Student: What is the starting design, and how does it sit on its target?

Tutor: It is a nanobody, and the target is an archaeal PemK/MazF family toxin from a type II toxin-antitoxin system. The modelling finds no reliable placement for it.

Student: These are the sequences, with residues numbered straight along each chain rather than by an antibody scheme.

Target: MADEPAFERGHVIWHDGLFKTTARPWFVLSDDGHPFHGEEYLVAGVTTTQRPDAIELSETGWVVGGLPEPSYVSPWFVTTLKHADIDQGIGMVTDDLSATVCETVRTYLS

Starting nanobody: QVQLQESGGGLVQAGGSLRLSCAASGSDISNYVVGWYRQAPGKQREFVAISYGDATGYAGSVKGRFTISRDNAKNTVYLQMNSLEPEDTAVYYCNVFRGVLPYWGQGTQVTVSA

A model of the two together, with the target as the first chain:
């Protein structure tokens, strides 16, 4: 991935996790404002469990790619992933959906 | 680099069937997310079908009528389209990706007459 562009806010990526039981998709929250953009990303977890305040990755919310089951971003489940540890890109969502996800995450931090 | 060539489009009457093919070259796409999208005149491109690993997904408007499949030995993705309706008229594009950048074909025209 040395010559690939960085992932951008709105990408959904796959990360197997250390013990495979933590494998899941992640939603990329950060953009080129991140001091280590291209090497590290702030991300939010994606699950198939619908919970209050989780944000649906709806059929019409994908620009490319997608997930085979109905899926939801958990905006309270935030961490950092390294570019080198990302196993695969899964897709990218619309700017409107990205804005909704990021704004929701931000409300938990203010 | 991956290059994609769609084929199998054409003119068909409502209720008919078509099978689209998307042949990939340049890399083995067995581990890629693959999908079909379409763009009708005057509309934005919309999702049709996706295949990732052993799972598939479909837009609600085509579910039960369209089937995505792949033949990894031929490095080819298919879209079987049954019970076609005039609103299915569009240019159909295949798309594959695994990293950051998606690869697109040039499209194949499907026209469904009443």
């Amino acid at each position: 991935m040395a010559d690939e562009p960085a992932f951008e806010r709105g990408h959904v990526i796959w990360h197997d996790g250390l013990f495979k039981t933590t494998a899941r998709p992640w939603f990329v929250l950060s953009d080129d404002g991140h001091p280590f953009h291209g090497e590290e990303y702030l991300v939010a977890g994606v699950t198939t469990t619908q919970r209050p305040d989780a944000i649906e990755l709806s059929e019409t919310g994908w620009v490319v790619g997608g997930l085979p089951e109905p899926s939801y971003v958990s905006p309270w489940f935030v961490t950092t992933l390294k570019h080198a540890d990302i196993d695969q890109g899964i897709g990218m969502v619309t700017d409107d959906l990205s804005a909704t996800v990021c704004e929701t995450v931000r409300t938990y931090l203010s | 680099q991956v290059q994609l060539q769609e084929s199998g489009g054409g003119l068909v009457q409502a209720g008919g069937s078509l099978r689209l093919s998307c042949a990939a070259s340049g890399s083995d796409i067995s581990n890629y997310v693959v999908g079909w999208y379409r763009q009708a005149p005057g509309k934005q491109r919309e999702f049709v079908a996706i295949s990732y690993g052993d799972a598939t997904g479909y837009a609600g408007s085509v579910k039960g009528r369209f089937t995505i499949s792949r033949d990894n030995a031929k490095n080819t993705v298919y879209l079987q389209m049954n019970s076609l309706e005039p609103e299915d008229t569009a240019v159909y594009y295949c798309n594959v990706f695994r990293g950051v950048l998606p690869y697109w074909g040039q499209g194949t025209q499907v026209t469904v007459s009443a």

Tutor: All structures, and all verdicts on binding, are computed rather than measured. Each candidate is one change to the nanobody, compared with the incumbent, the best design so far.

Student: Will Y58W, in CDR2, let the binder engage the target more strongly?

Tutor: No, less strongly, the prediction says. Neither tyrosine nor the larger tryptophan gives a dependable pose, so contacts cannot explain the drop. Y58 stays.

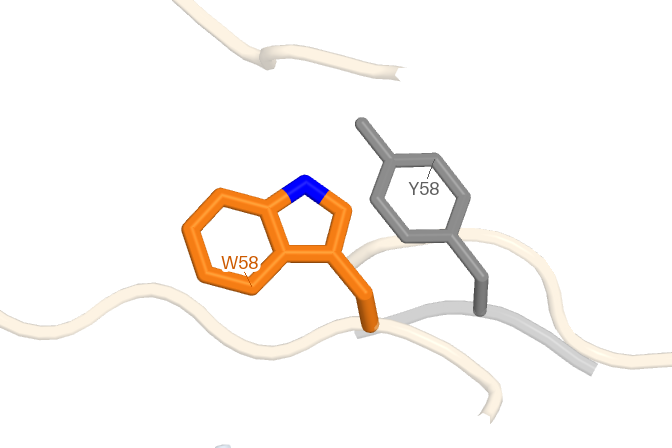
Y58W, with no target residue near enough to draw; close-ups show the old side chain in gray, the new in orange and target residues in blue. Dashes in these pictures mark polar contacts in a single prediction; the text follows the consensus of the predictions, so the two can differ.

Student: Choose one label for L101I in CDR3: beneficial, detrimental, or neutral.

Tutor: Neutral, as predicted. The isoleucine rests against target P5, whereas the leucine has no trustworthy placement. Shifting the branch point of this hydrophobic side chain brings no clear advantage, so L101 remains.

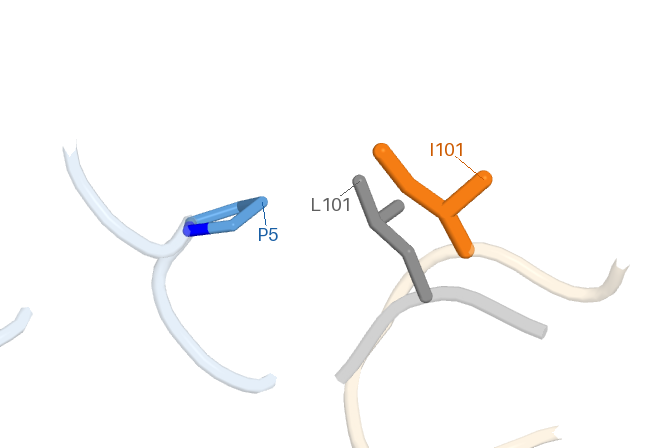
L101I beside target P5.

Student: Rate A59H, in CDR2, as positive, negative, or null for affinity.

Tutor: Negative, by the prediction. A polar ring replaces a methyl group, and the binder's position is uncertain with either. The change is dropped.

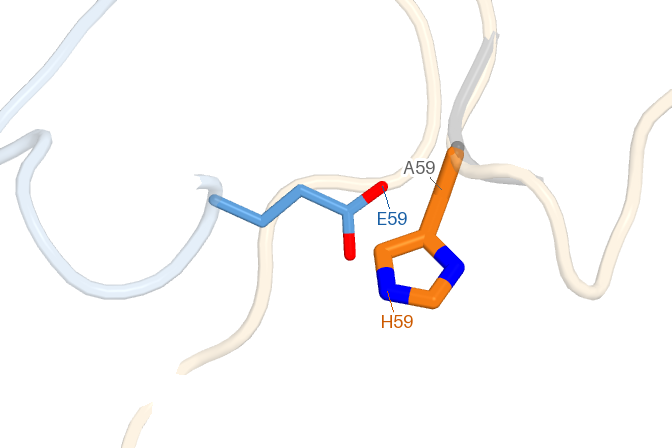
A59H near target E59, with the old binder laid onto the new pose.

Student: With V33T in CDR1, does the binder become less sticky toward the target?

Tutor: Yes, it is expected to be less sticky. Threonine keeps valine's shape but trades a methyl for a hydroxyl. That may hint at a preference for nonpolar character, though neither version docks convincingly. V33 stays.

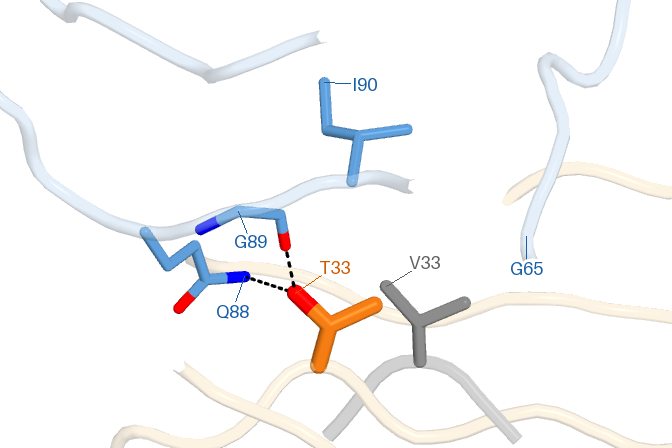
V33T with target G65, Q88, G89 and I90.

Student: Does A59Y make the binder bind better?

Tutor: No, predicted binding is worse, and the pose is still unsettled. Both rings tried here lose to alanine, so bulk may be unwelcome, but no contacts confirm it. Alanine is retained.

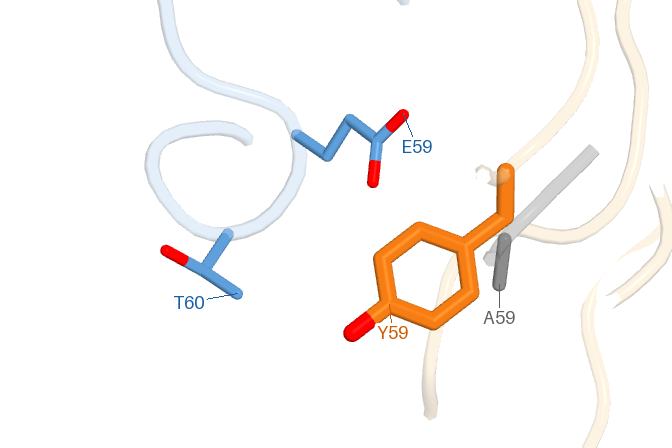
A59Y with target E59 and T60.

Student: Will Y52I, in CDR2, strengthen engagement?

Tutor: Yes, the modelled engagement is stronger. Where the tyrosine version has no settled placement, isoleucine lies against L67 in a target loop. A compact, branched hydrocarbon plausibly nestles beside that leucine more easily than a long ring tipped with a hydroxyl. This candidate becomes the incumbent.

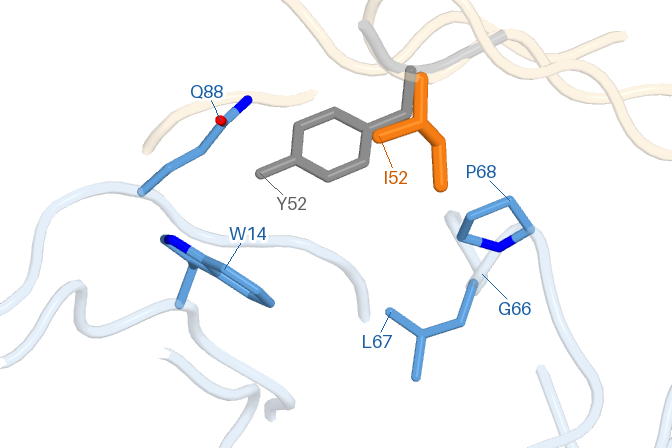
Y52I with target W14, G66, L67, P68 and Q88.

Student: Which label fits P102I in CDR3?

Tutor: Detrimental, and heavily so in the prediction. The incumbent's proline sits against target V64 and M92. Isoleucine is hydrophobic too, yet the binder loses its defined pose. Proline also restrains the backbone, which may be what matters. It stays.

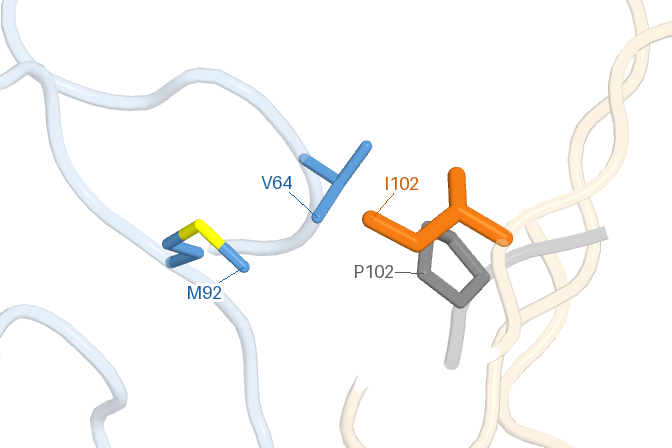
P102I with target V64 and M92.

Student: How does P102F rate for affinity?

Tutor: Strongly negative, as computed. The proline's contacts with target V64 and M92 again give way to an uncertain pose. Since aliphatic and aromatic replacements both lose, I infer that this spot needs proline's compact shape or its hold on the loop. The incumbent stands.

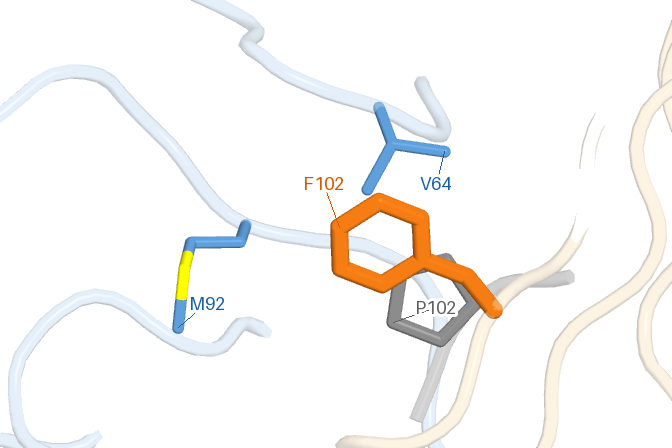
P102F with target V64 and M92.

Student: Does A55L, in CDR2, make the binder less sticky?

Tutor: Yes, less sticky in the model. Alanine already touches target P68, and leucine touches the same residue without finding another partner. The extra carbons may be awkward to accommodate, although the contacts don't show why. A55 is kept.

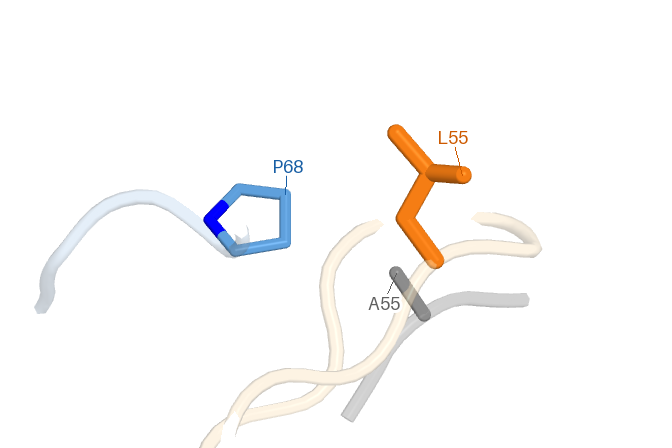
A55L beside target P68.

Student: Does F97P, in CDR3, improve binding?

Tutor: No, predicted binding is far worse. The phenylalanine covers target V64 and the strand residues G89, I90 and G91. Glycines have no side chains, so they leave a flat surface that suits an aromatic ring. Proline removes that ring and constrains the backbone, and no reliable pose survives. The change is discarded.

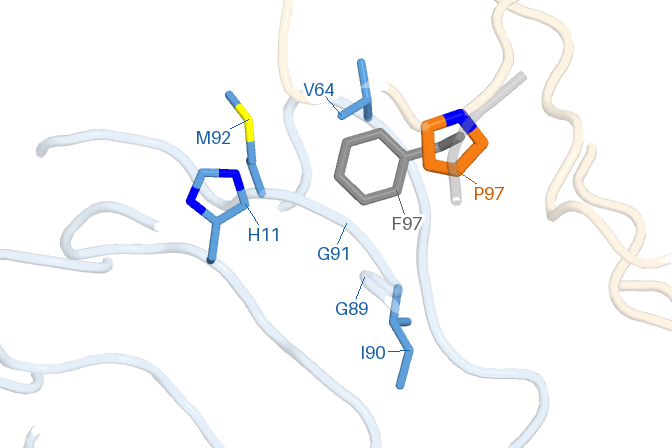
F97P with target H11, V64, G89, I90, G91 and M92, the variant laid onto the earlier design's pose.

Student: Will F97S let the binder engage more strongly?

Tutor: No, far less strongly by prediction. Small, polar serine cannot cover the target patch of V64 and G89 to G91, and the placement again becomes uncertain. Serine imposes none of proline's backbone restrictions, so the missing ring is the likeliest shared cause. F97 stays.

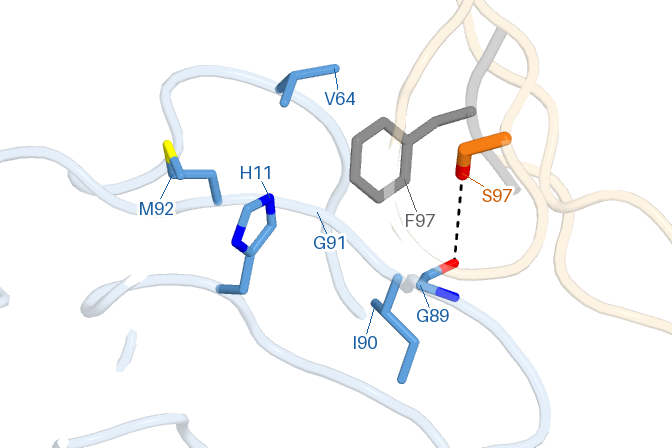
F97S with target H11, V64, G89, I90, G91 and M92.

Student: Is G99R, in CDR3, beneficial, detrimental, or neutral?

Tutor: The prediction is neutral. Glycine only grazes target E4, F7 and G89. Arginine lies along E4 and forms a salt bridge with it, and hydrogen-bonds to H83 and the backbones of H83 and I86. Its own backbone pairs with target G89, while binder V33 gains contact with target Q88. The cost of ordering a long side chain and stripping water from its charge may cancel all this. Glycine remains.

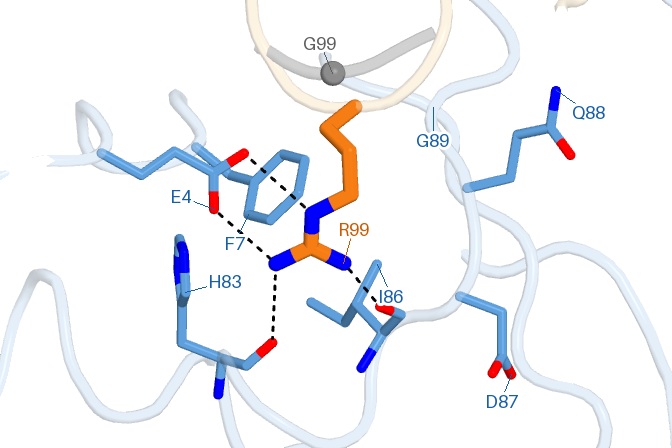
G99R with target E4, F7, H83, I86, D87, Q88 and G89.

Student: Positive, negative, or null for G99K?

Tutor: Null for predicted affinity. Lysine reaches well beyond glycine, lying against target E4, F7, H83 and I86 and hydrogen-bonding to the backbones of the last two. The backbone bond to target G89 appears again, but binder P102 loses touch with target V64. With both cationic side chains, more contacts bring no net gain, so G99 is kept.

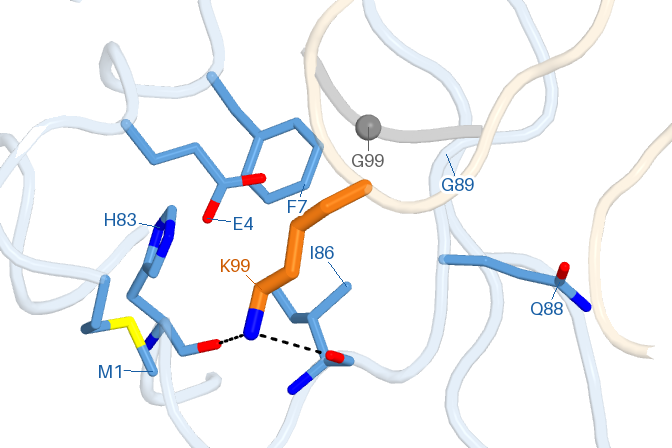
G99K with target M1, E4, F7, H83, I86, Q88 and G89.

Student: With G57R in CDR2, does the binder become less sticky?

Tutor: No, it is predicted to become much stickier. Glycine makes no lasting contact, whereas arginine hydrogen-bonds to the backbone of target L67 and leans on P68. Its long stem suits a proline ring, and its tip suits a backbone carbonyl. It probably reinforces the hold on the loop that binder I52 and A55 already touch. The new incumbent carries Y52I/G57R.

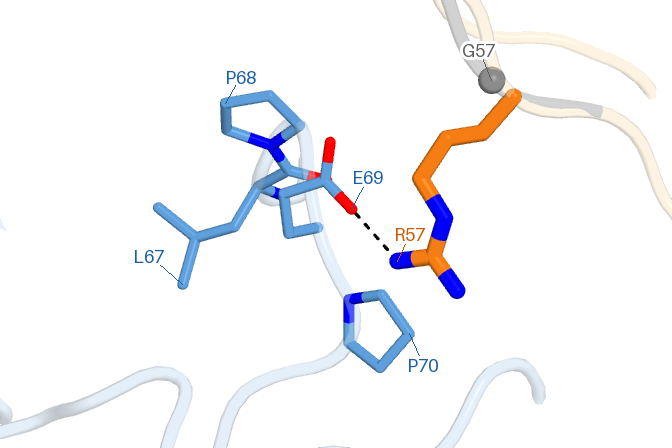
G57R with target L67, P68, E69 and P70.

Student: Does Y58T make it bind better?

Tutor: No, computed binding stays about the same. Tyrosine and threonine both merely brush target E59, so this side chain seems to contribute little directly. Y58 is left in place.

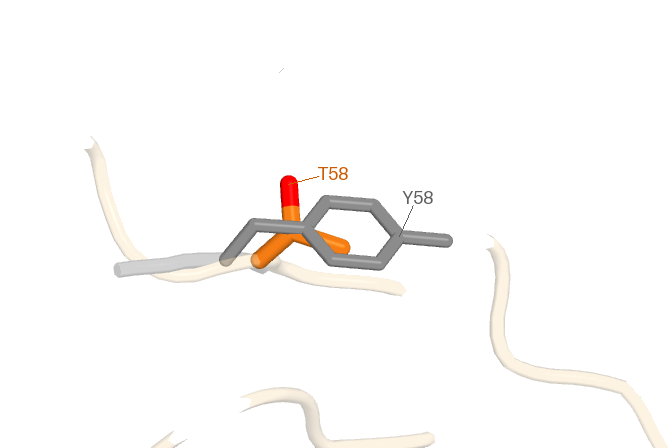
Y58T, with no target residue close enough to draw.

Student: Will N95Q, at the base of CDR3, strengthen engagement?

Tutor: No, the model expects it to weaken. Both amides touch target V64, but with glutamine other contacts disappear: binder V33 with target I90, binder Y37 with target V64, and binder F97 with target M92. The extra methylene may prop the surfaces apart. N95 stays.

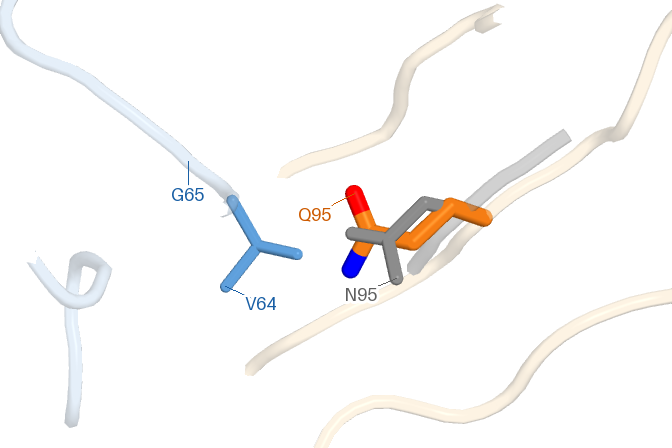
N95Q with target V64 and G65.

Student: Choose a label for V100P in CDR3.

Tutor: Beneficial, according to the prediction. Proline keeps valine's contacts with target P5, A6 and F7. A backbone hydrogen bond to target H11 drops out, as does the contact of binder P102 with target V64, so contacts don't explain the gain. Proline may stiffen the loop in a shape that fits. The incumbent is now Y52I/G57R/V100P.

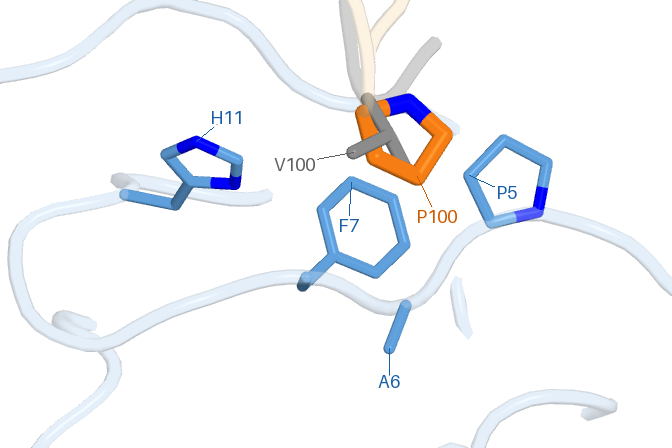
V100P with target P5, A6, F7 and H11.

Student: How does V33L rate?

Tutor: Negative for predicted affinity. Valine rests on target I90; leucine keeps that contact and reaches G65 too. Binder P100 gains a backbone hydrogen bond to target H11, but binder N31 loses its backbone bond to target Q88. The longer side chain may nudge CDR1 out of position. Valine is retained.

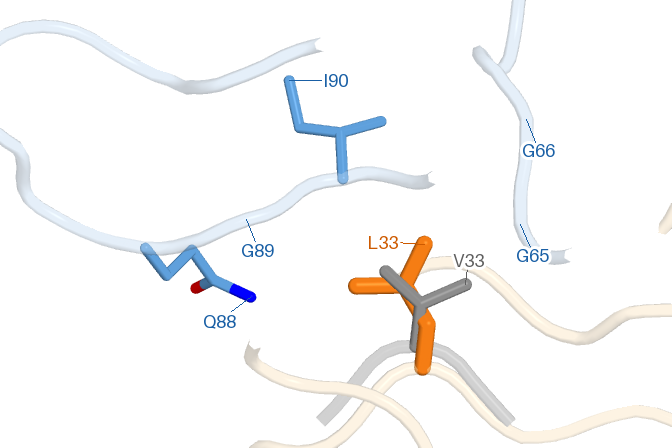
V33L with target G65, G66, Q88, G89 and I90.

Student: Does V33A make the binder less sticky?

Tutor: Yes, far less sticky in the prediction. Alanine hardly reaches target G65 and I90. Binder N31 and R98 lose hydrogen bonds to target Q88, and binder I50 loses target G66. New contacts, binder I52 with target G66 and binder F97 with target H11, do not compensate. Taken with threonine and leucine, this suggests a need for both valine's size and its nonpolar surface. V33 stays.

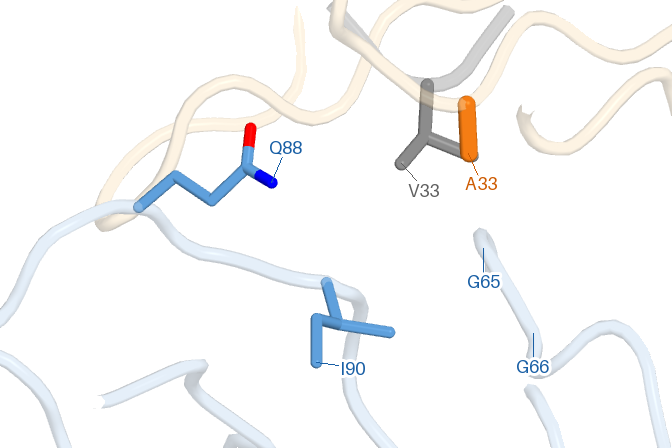
V33A with target G65, G66, Q88 and I90.

Student: Which design is best overall?

Tutor: The one carrying Y52I/G57R/V100P. It is predicted to bind far better than the start, and its modelled interface is confident.

Final nanobody: QVQLQESGGGLVQAGGSLRLSCAASGSDISNYVVGWYRQAPGKQREFVAISIGDATRYAGSVKGRFTISRDNAKNTVYLQMNSLEPEDTAVYYCNVFRGPLPYWGQGTQVTVSA

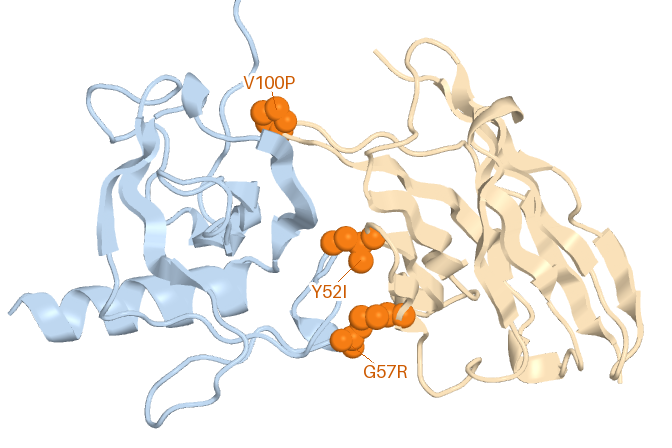
The final complex, with the target in pale blue, the binder in pale orange and the side chains that differ from the start as orange spheres.

Student: What does this target want from a binder?

Tutor: The predictions favor close, mostly nonpolar contact with three regions. The first is the target strand from D87 to M92, together with nearby V64. Here the binder needs an aromatic ring at 97, a compact proline at 102, valine at 33 against I90, and the short asparagine at 95. Binder N31 and R98 add hydrogen bonds along the strand, and framework Y37 and W104 help surround V64, though those four are not varied.

The second is the target loop from G65 to P68, where the predictions favor isoleucine at binder position 52, a small alanine at 55 and arginine at 57. In the final model that arginine keeps its contact with P68, while its hydrogen bond to L67 is no longer evident. The third is target P5 to F7, best met by proline at 100, with leucine or isoleucine at 101.

The predictions argue against removing the ring at 97, replacing proline at 102, making 33 larger, smaller or more polar, and lengthening 55 or 95. Tryptophan at 58 and rings at 59 also lose, though only in a design with no settled pose. A positive charge at 99 adds contacts without improving predicted binding, so a good fit appears to matter more here than extra contacts.